Redesigning a minibinder against a Phycisphaerae tetratricopeptide repeat protein

The target is a tetratricopeptide repeat protein from Phycisphaerae, possibly just one domain of it.

Target sequence: MSDIHDRIERFENMATADPSNDMAHFSLGTAYFDAGKFAQAADSFQTCVGLNADMTRAMELGGSALMQAGQASEAETLLRRGFMQASSRGEMRVKDGIAAILKAAGLPIPEMESGSAPKSEGGKPLGGPPLPGPIGAWIAEHILSDAWESWVAQGTKVINELRLDFSREEDQQVYEDYMAEFLRIPKEIIEQDRAHKEKVNQS

Starting binder: SEDEDEERRELLRNLFQVYLMYYGRYFYYEAKKNGGSLEEAEALKEKLKDALEKLIKELENSDDDMSTVIRKIVKFLRDFVESQ

Computed backbone of the complex, before any changes:
Amino acid sequence: MSDIHDRIERFENMATADPSNDMAHFSLGTAYFDAGKFAQAADSFQTCVGLNADMTRAMELGGSALMQAGQASEAETLLRRGFMQASSRGEMRVKDGIAAILKAAGLPIPEMESGSAPKSEGGKPLGGPPLPGPIGAWIAEHILSDAWESWVAQGTKVINELRLDFSREEDQQVYEDYMAEFLRIPKEIIEQDRAHKEKVNQS
Amino acid sequence: SEDEDEERRELLRNLFQVYLMYYGRYFYYEAKKNGGSLEEAEALKEKLKDALEKLIKELENSDDDMSTVIRKIVKFLRDFVESQ
């Protein structure tokens, strides 16, 4: 898993250089999670949540990591917080993901949610795809304005902190990976969108 | 303040790069898929670049909140694609 080791090293360096960077801790958490290092992933996601209380995806992944590290009580607390926040912001895929984790662990699903998509004052449809292709269509259908605005702000941090250069295919992929994780975009949508890339060769 | 103005400009410049990347790849892919000219795809990307740059400069100087700014960009991109 050469990619996973490179990712861990890259984001460990970023978190060391700027310990208050919430995106660095989120990225490190996902790298540890993918590597099966669940205790380290949980620490990174909890640090991320402490720096950015609005990042429900970090609550979902942190709760999952805590469960797998044997810390069910801390996991439940974080997952319930994430469920309530994702529900109120119209982040339905994150909400459903958290619900699935709680159900699999035999824990109660919070009862504030009943049946329909949230209609909070900040959760409006975007009015059309913000990006072309399958990813843009999916975002227009599933992501409300508050969640998209949150990603735009986080995506700017990703570009600035990692010093992304979009002339490089690798850097385009880093941006897309962050977006997919933040918004919980299904892998099948990401795969469909890959067919639109000019060059997919990483050799 | 100057700091807030600079943060807004930086956000909009980054969005500009993101949209140009995604739409540039899309135009290239559509041309390749349909046997079209890559020259036409490049011209369309340049047309988008010019129009989006003008919009971004207007938005940098507007009083709109970021929610309104983002919705205006989404509408512009939809209208641009539909007009082609």

All structures and binding outcomes here are computed predictions, with no measurements behind them.

Design 1 makes Q17Y/Y19W/R25D in the binder's first helix, and predicted affinity decreases sharply. Binder Tyr17 rests on target Phe166 as the glutamine did, while Trp19 trades packing against target Leu131 for a hydrogen bond to the Pro130 backbone. Asp25 gives up the arginine's hydrogen bond to target Gln172 and salt bridge to Glu176, and binder Asn14 loses its bond to target Asn160. Putting a short acid near Glu176 is a plausible cause, though the replacements are not tested separately. The starting binder remains the parent, meaning the best design so far.

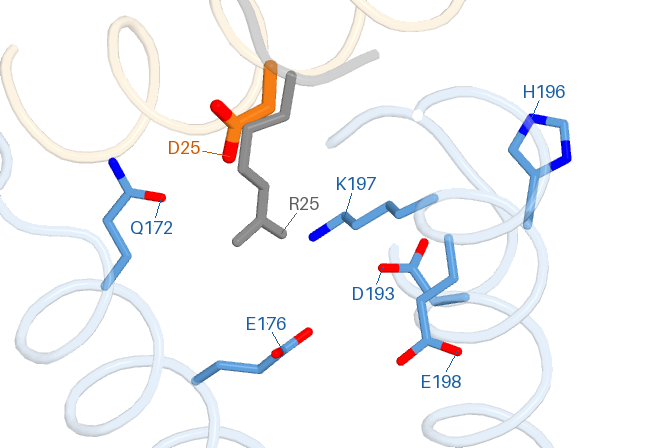
R25D near target Gln172, Glu176 and Lys197, with the old side chain gray, the new one orange and target residues blue. Throughout, dashed lines are the polar contacts of just the one model drawn; the text follows the consensus of the predictions, so the two can differ.

Design 2, E10N/Y19A/V74R, is predicted to be advantageous. In the third helix, Val74 lay against target Gly128 and Pro130; the longer Arg74 keeps Pro130, reaches Leu126 and hydrogen bonds to its backbone. Arginine suits such a loop, since its stem can pack while its tip donates to an exposed carbonyl. In the first helix, Asn10 preserves the glutamate's bond to target Asn160, while Ala19 and binder Tyr23 both let go of target Leu131. The new loop contact may outweigh that loss. All three replacements carry forward in the new parent.

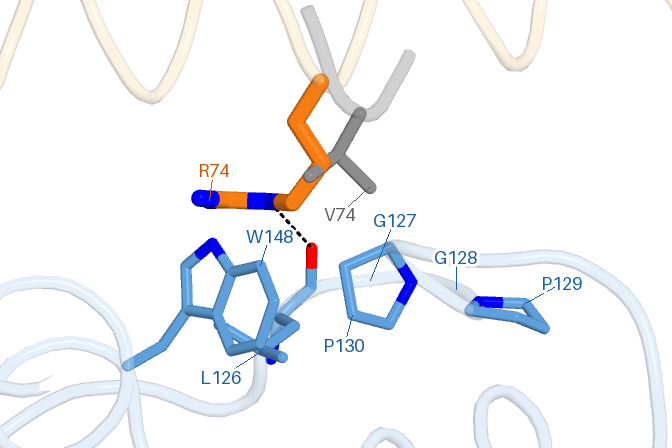
V74R beside the target loop from Leu126 to Pro130.

With Y23H/R25K/Y28E, all in the first helix, computed binding goes down steeply for design 3, and the model cannot place the binder reliably. In the parent, Tyr23 covers target Pro132, Arg25 pairs with Glu176, and Tyr28 only grazes Val200. Histidine offers the proline a smaller, more polar ring, and lysine keeps the charge but has less reach than arginine. Either could matter, as could the added acid.

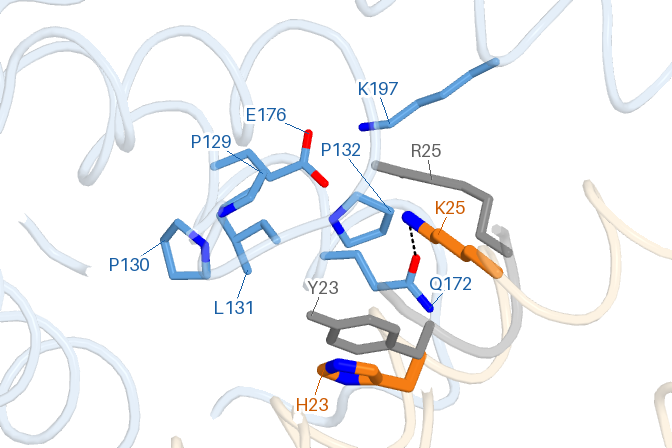
R25K and Y23H with target Pro132, Gln172, Glu176 and Lys197.

Design 4 carries V18E/R25A/R74Q and is predicted to be severely damaging, with no trustworthy complex to inspect. The parent's Val18 sits against target Phe166 and Tyr175, an aromatic patch where a carboxylate would probably be costly to bury. Alanine at binder position 25 cannot form the salt bridge, and glutamine at 74 may fall short of target Leu126. Three separate anchors are disturbed at once.

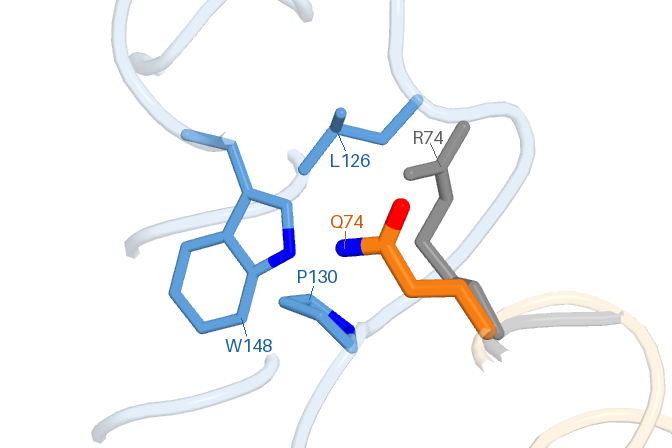
R74Q, laid onto the parent's pose, near target Leu126, Pro130 and Trp148.

Predicted affinity also decreases greatly for design 5, N14A/R25I/Y28F, whose binding mode is uncertain. The parent's Asn14 lies against Thr156 and Ile159 on a target helix and hydrogen bonds to Asn160. Alanine removes that amide, and isoleucine at binder position 25 leaves target Glu176 without this charged partner. These polar losses seem likelier causes than removing a hydroxyl from the peripheral binder Tyr28.

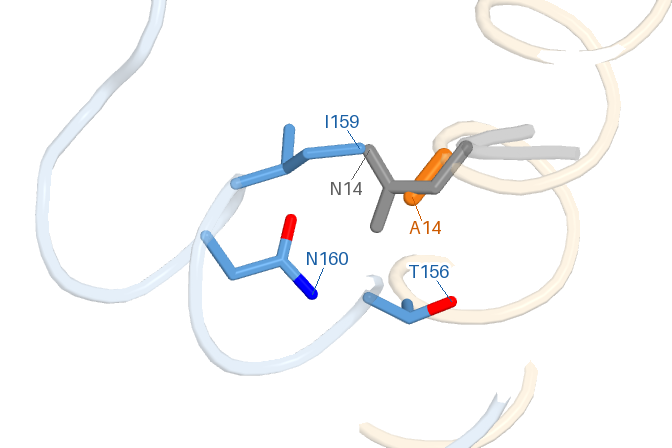
N14A facing target Thr156, Ile159 and Asn160.

Design 6 puts N10F/L11F near the start of the first helix, and computed binding goes far down. No dependable docking emerges. Phenylalanine cannot reproduce the hydrogen bond from binder Asn10 to target Asn160, and a rigid ring may fit poorly where binder Leu11 meets target Val152. Extra hydrophobic bulk apparently does not suit this pair of positions.

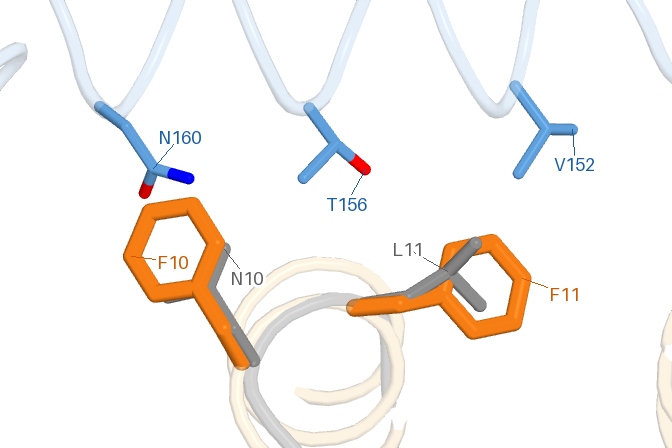
L11F and N10F, laid onto the parent's pose, near target Val152, Thr156 and Asn160.

In design 7, Y29E/R78W is predicted to be tolerated, with essentially no change. Late in the first helix, Glu29 keeps the tyrosine's contact with target Val200 but drops His196. In the third helix, Trp78 lies on target Gly128 as the arginine did and adds Pro129. Either these outer positions are permissive or a gain and a loss cancel. Neither replacement is kept.

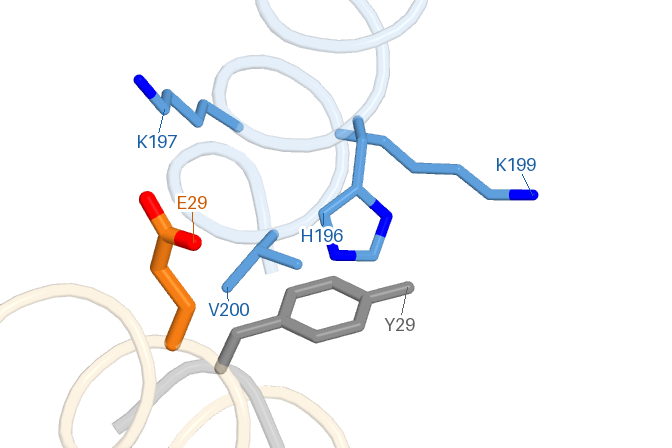
Y29E near target His196, Lys197 and Val200.

Design 8 changes the third helix with I70G/R74M, and the pair is predicted to be highly damaging, leaving the binder's placement unresolved. Glycine deletes the side chain that packed against target Glu149 and Val152, and it also tends to destabilize helices. Methionine has a flexible stem like arginine's but cannot donate a hydrogen bond to the target's Leu126 backbone. This helix probably loses its hold at both sites.

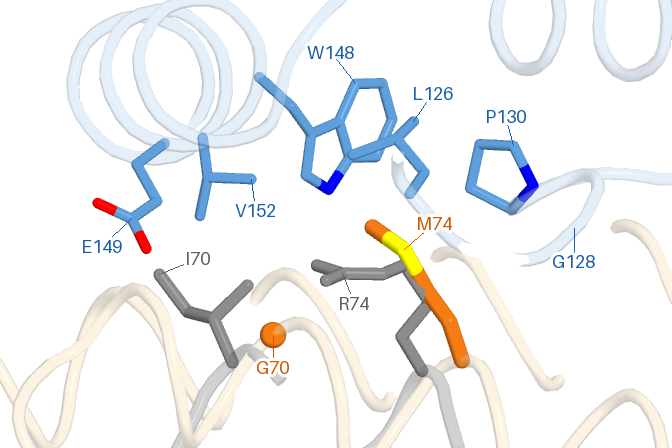
R74M and I70G with target Leu126, Pro130, Glu149 and Val152.

For design 9, L15A/Y29L/K32V along the first helix, predicted affinity decreases. Ala15 no longer reaches target Val152, whereas Leu29 retains the tyrosine's contacts with target His196 and Val200. Val32 touches target Ser203, giving up the lysine's packing and backbone hydrogen bond at Val200. Binder Asn14 gains a bond to the target's Thr156 backbone, but this apparently does not offset the losses at positions 15 and 32.

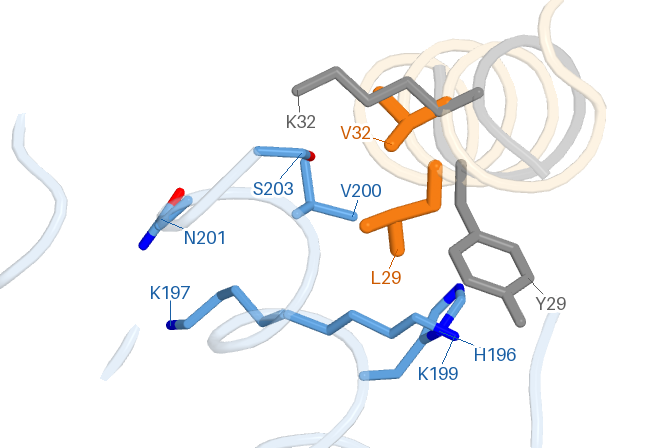
Y29L and K32V near target His196, Val200 and Ser203.

Design 10 introduces Y23W/I70L, and computed binding goes up. The parent's Tyr23 touches only target Pro132, whereas tryptophan spans Leu131 as well, a sensible match between a broad ring and a hydrophobic loop. Leu70 keeps the isoleucine's contacts with target Glu149 and Val152. Elsewhere, binder Asn14 gains a hydrogen bond to target Thr156, and binder Met66 settles against target Glu149 as binder Ser67 loses its bond there. The wider loop coverage is an attractive explanation, but the credit belongs to the pair. Both replacements carry forward, and this becomes the parent.

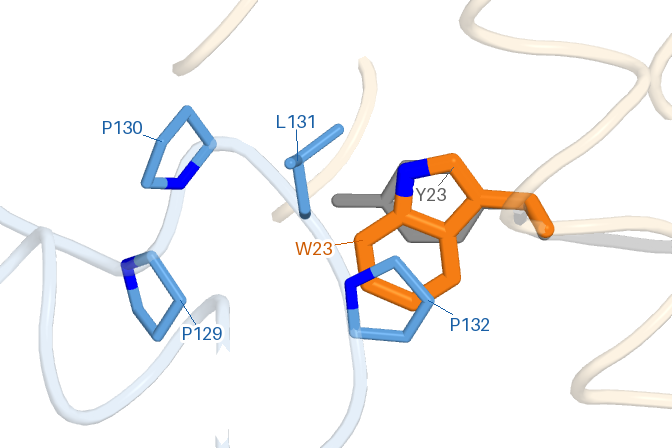
Y23W against target Pro130, Leu131 and Pro132.

R74F/L77M/R78E, the third-helix replacements of design 11, are predicted to be damaging. Phe74 lies along the target loop from Gly127 to Pro130, but the arginine's bond to the Leu126 backbone is gone. Glu78 likewise loses the bond Arg78 makes to the target's Gly127 backbone, and Met77 makes no lasting contact where leucine brushed Pro130. Binder Met66 also leaves target Glu149. Broad packing seems a poor substitute for hydrogen bond donors on this glycine-rich stretch.

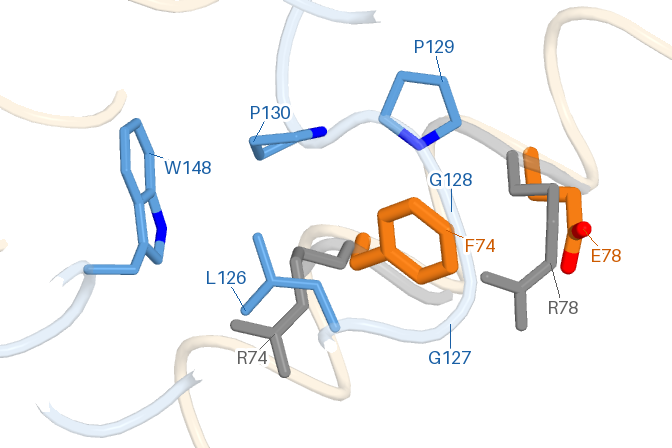
R74F and R78E along target Leu126, Gly127, Gly128, Pro129 and Pro130.

Design 12, Q17K/Y22R/M66H, leaves predicted affinity about level. Lys17 rests on target Phe166 as glutamine did. Arg22, in the middle of the first helix, keeps the tyrosine's packing on target Leu131 and Pro132, loses Tyr175, and forms salt bridges with Glu176 and Asp193. His66 in the third helix hardly reaches target Glu149. Binder Ser67 and Lys32 gain hydrogen bonds, while binder Asn14 loses target Thr156 and Leu70 loses Val152. New polar contacts may be balancing lost packing, and the parent is unchanged.

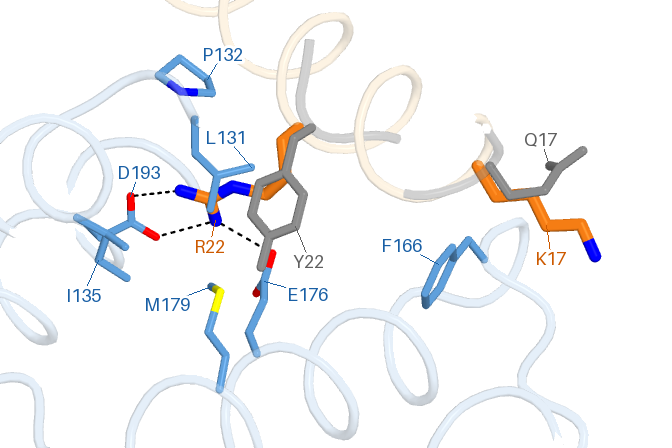
Y22R and Q17K with target Leu131, Pro132, Phe166, Glu176 and Asp193.

Computed binding goes down heavily in design 13, Y22A/Y29E/E40V. The parent's Tyr22 bridges the target's Leu131 and Pro132 to helical Tyr175 and Glu176, and alanine retains only Pro132. Binder Asn14 also loses its bond to target Thr156. Glu29 still meets target Val200, and position 40 in the second helix is away from the interface either way. Since Y29E was part of a neutral design earlier, the space left at 22 is the leading suspect.

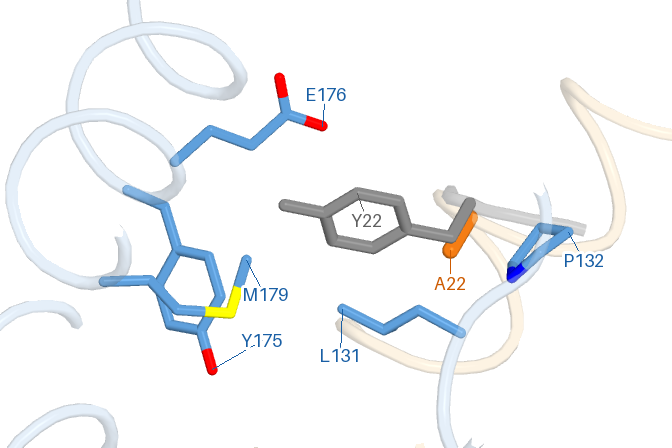
Y22A amid target Leu131, Pro132, Tyr175 and Glu176.

Design 14 combines R25K/M66F/S67V, and predicted affinity decreases. Lys25 keeps the hydrogen bond to target Gln172 but loses the Glu176 salt bridge, while staying near the like-charged Lys197. In the third helix, Phe66 extends the methionine's contact from target Glu149 to Val152 and Ala153, and Val67 sits more closely on Glu149 than serine did. However, binder Arg74 releases target Leu126, and binder Tyr22 leaves target Glu176. The added packing seems not to repay these losses.

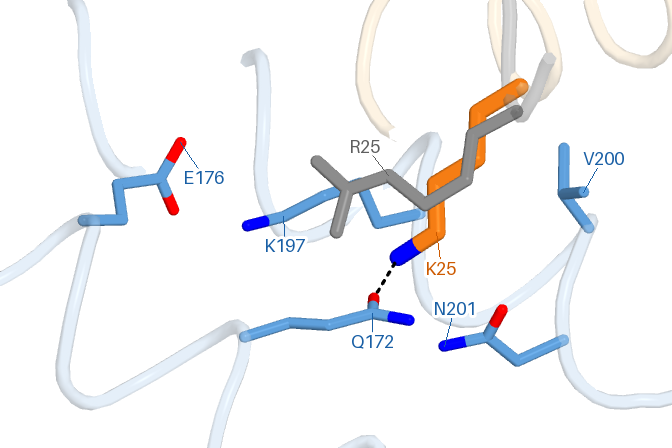
R25K near target Gln172, Glu176 and Lys197.

In design 15, M21L/R25Y is predicted to be very damaging, and no credible arrangement of the complex is found. The parent's Met21, in the first helix, lies against target Phe166 and Gln172, where branched leucine might fit less easily. Tyrosine one turn along offers no positive charge to target Glu176. The two effects cannot be separated here.

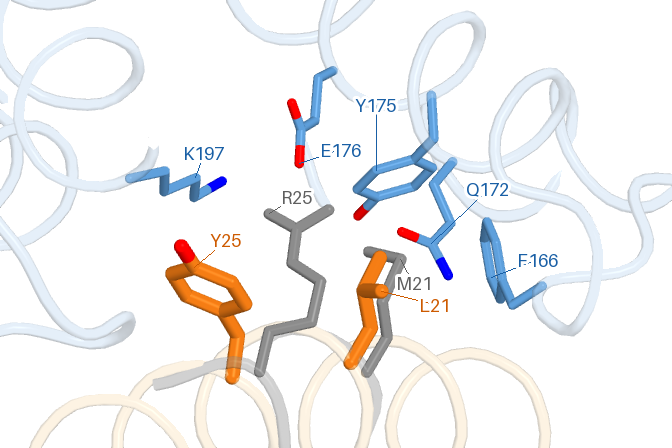
R25Y and M21L, laid onto the parent's pose, near target Phe166, Gln172 and Glu176.

Design 16 makes L15W/M21V/R25W, and computed binding goes down drastically, again without a reliable structure. Tryptophan may crowd the spot where binder Leu15 meets target Val152, while valine shortens the side chain reaching target Phe166 and Gln172. The other tryptophan puts a large neutral ring where the parent has its salt bridge to target Glu176.

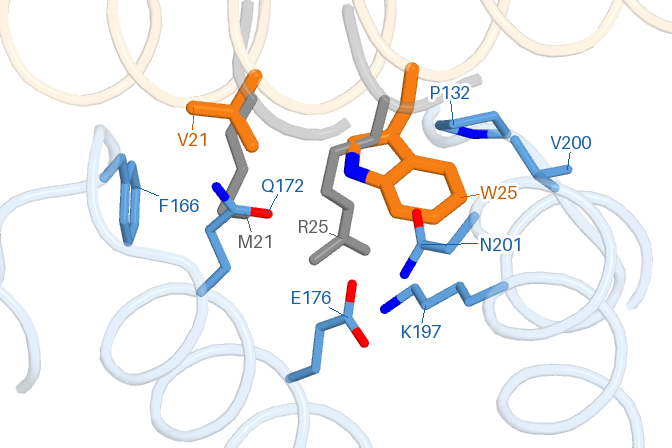
R25W and M21V with target Phe166, Gln172, Glu176 and Lys197.

Predicted affinity decreases with Y22W/L70V in design 17. Trp22 keeps target Leu131 and Tyr175, adds Trp148 and Met179, and hydrogen bonds to Glu176, but leaves Pro132. Val70 touches the same target residues as leucine, Glu149 and Val152. Elsewhere, the binder's Asn14, Lys32 and Met66 lose contacts while its Ser67 and Arg78 gain some. The larger ring or shorter valine may shift the binder, but the contacts do not clearly explain the decline.

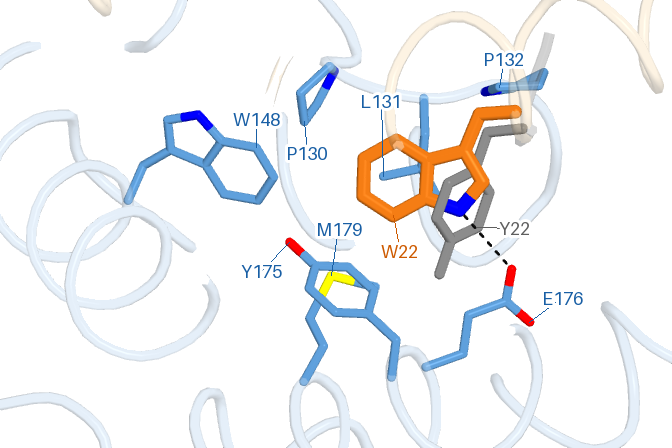
Y22W among target Leu131, Pro132, Trp148, Tyr175, Glu176 and Met179.

Design 18, N14G/R25N/Y29F, is predicted to be damaging. Gly14 loses the asparagine's hydrogen bonds to target Thr156 and Asn160, and binder Asn10 lets go of Asn160 too. Asn25 still bonds to target Gln172 but cannot form the Glu176 salt bridge, and binder Tyr22 also slips off Glu176. Phe29 meets target Val200 just as tyrosine did, so the weakened polar sites are the likelier explanation.

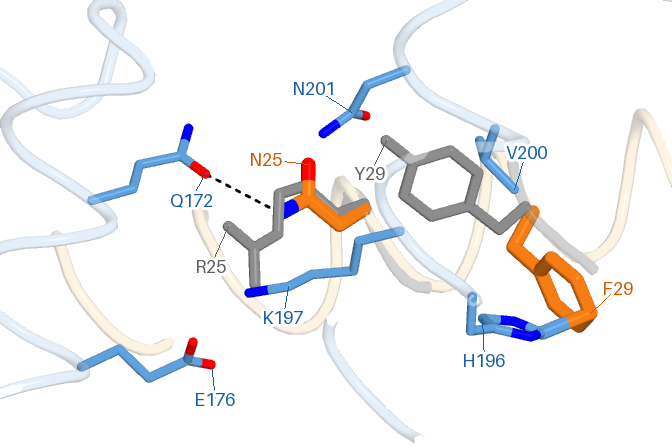
Y29F and R25N near target Gln172, Glu176, Lys197 and Val200.

The best overall is design 10, which carries E10N/Y19A/Y23W/I70L/V74R. Its interface is modelled with confidence, and its predicted binding is far better than that of the starting binder.

Final sequence: SEDEDEERRNLLRNLFQVALMYWGRYFYYEAKKNGGSLEEAEALKEKLKDALEKLIKELENSDDDMSTVLRKIRKFLRDFVESQ

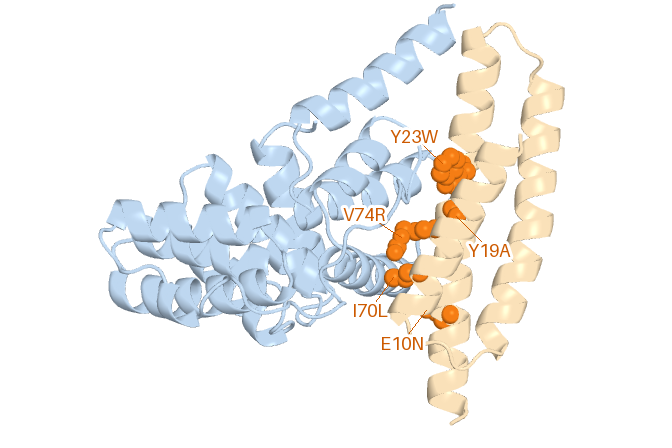
The final complex, with the target pale blue, the binder pale orange and side chains that differ from the start as orange spheres.

The predictions favor a binder whose first helix combines a hydrophobic middle with well-placed polar groups, though every inference comes from grouped replacements. Asn10 and Asn14 supply amides to target Asn160, with Asn14 also serving Thr156. Medium-sized nonpolar residues suit binder positions 15, 18 and 21, facing target Val152, Tyr175 and Phe166. Binder Tyr22, Trp23 and Tyr26 cover the target's Leu131 and Pro132, and position 22 appears to need a long or aromatic side chain, with arginine a possible alternative and tryptophan showing no advantage. Arginine is preferred at binder position 25, facing target Gln172 and Glu176: despite nearby Lys197, every design that replaces it has lower predicted affinity, even with lysine.

On the third helix, the predictions favor leucine at 70 against target Glu149 and Val152, and arginine at 74 to reach the Leu126 backbone. Binder positions 17, 29 and 78 look more forgiving. They argue against acids at 18 or 25, alanine or glycine at 14, 15, 22 or 70, bulky rings at 10, 11 or 15, and trading the hydrogen bond at 74 for packing alone.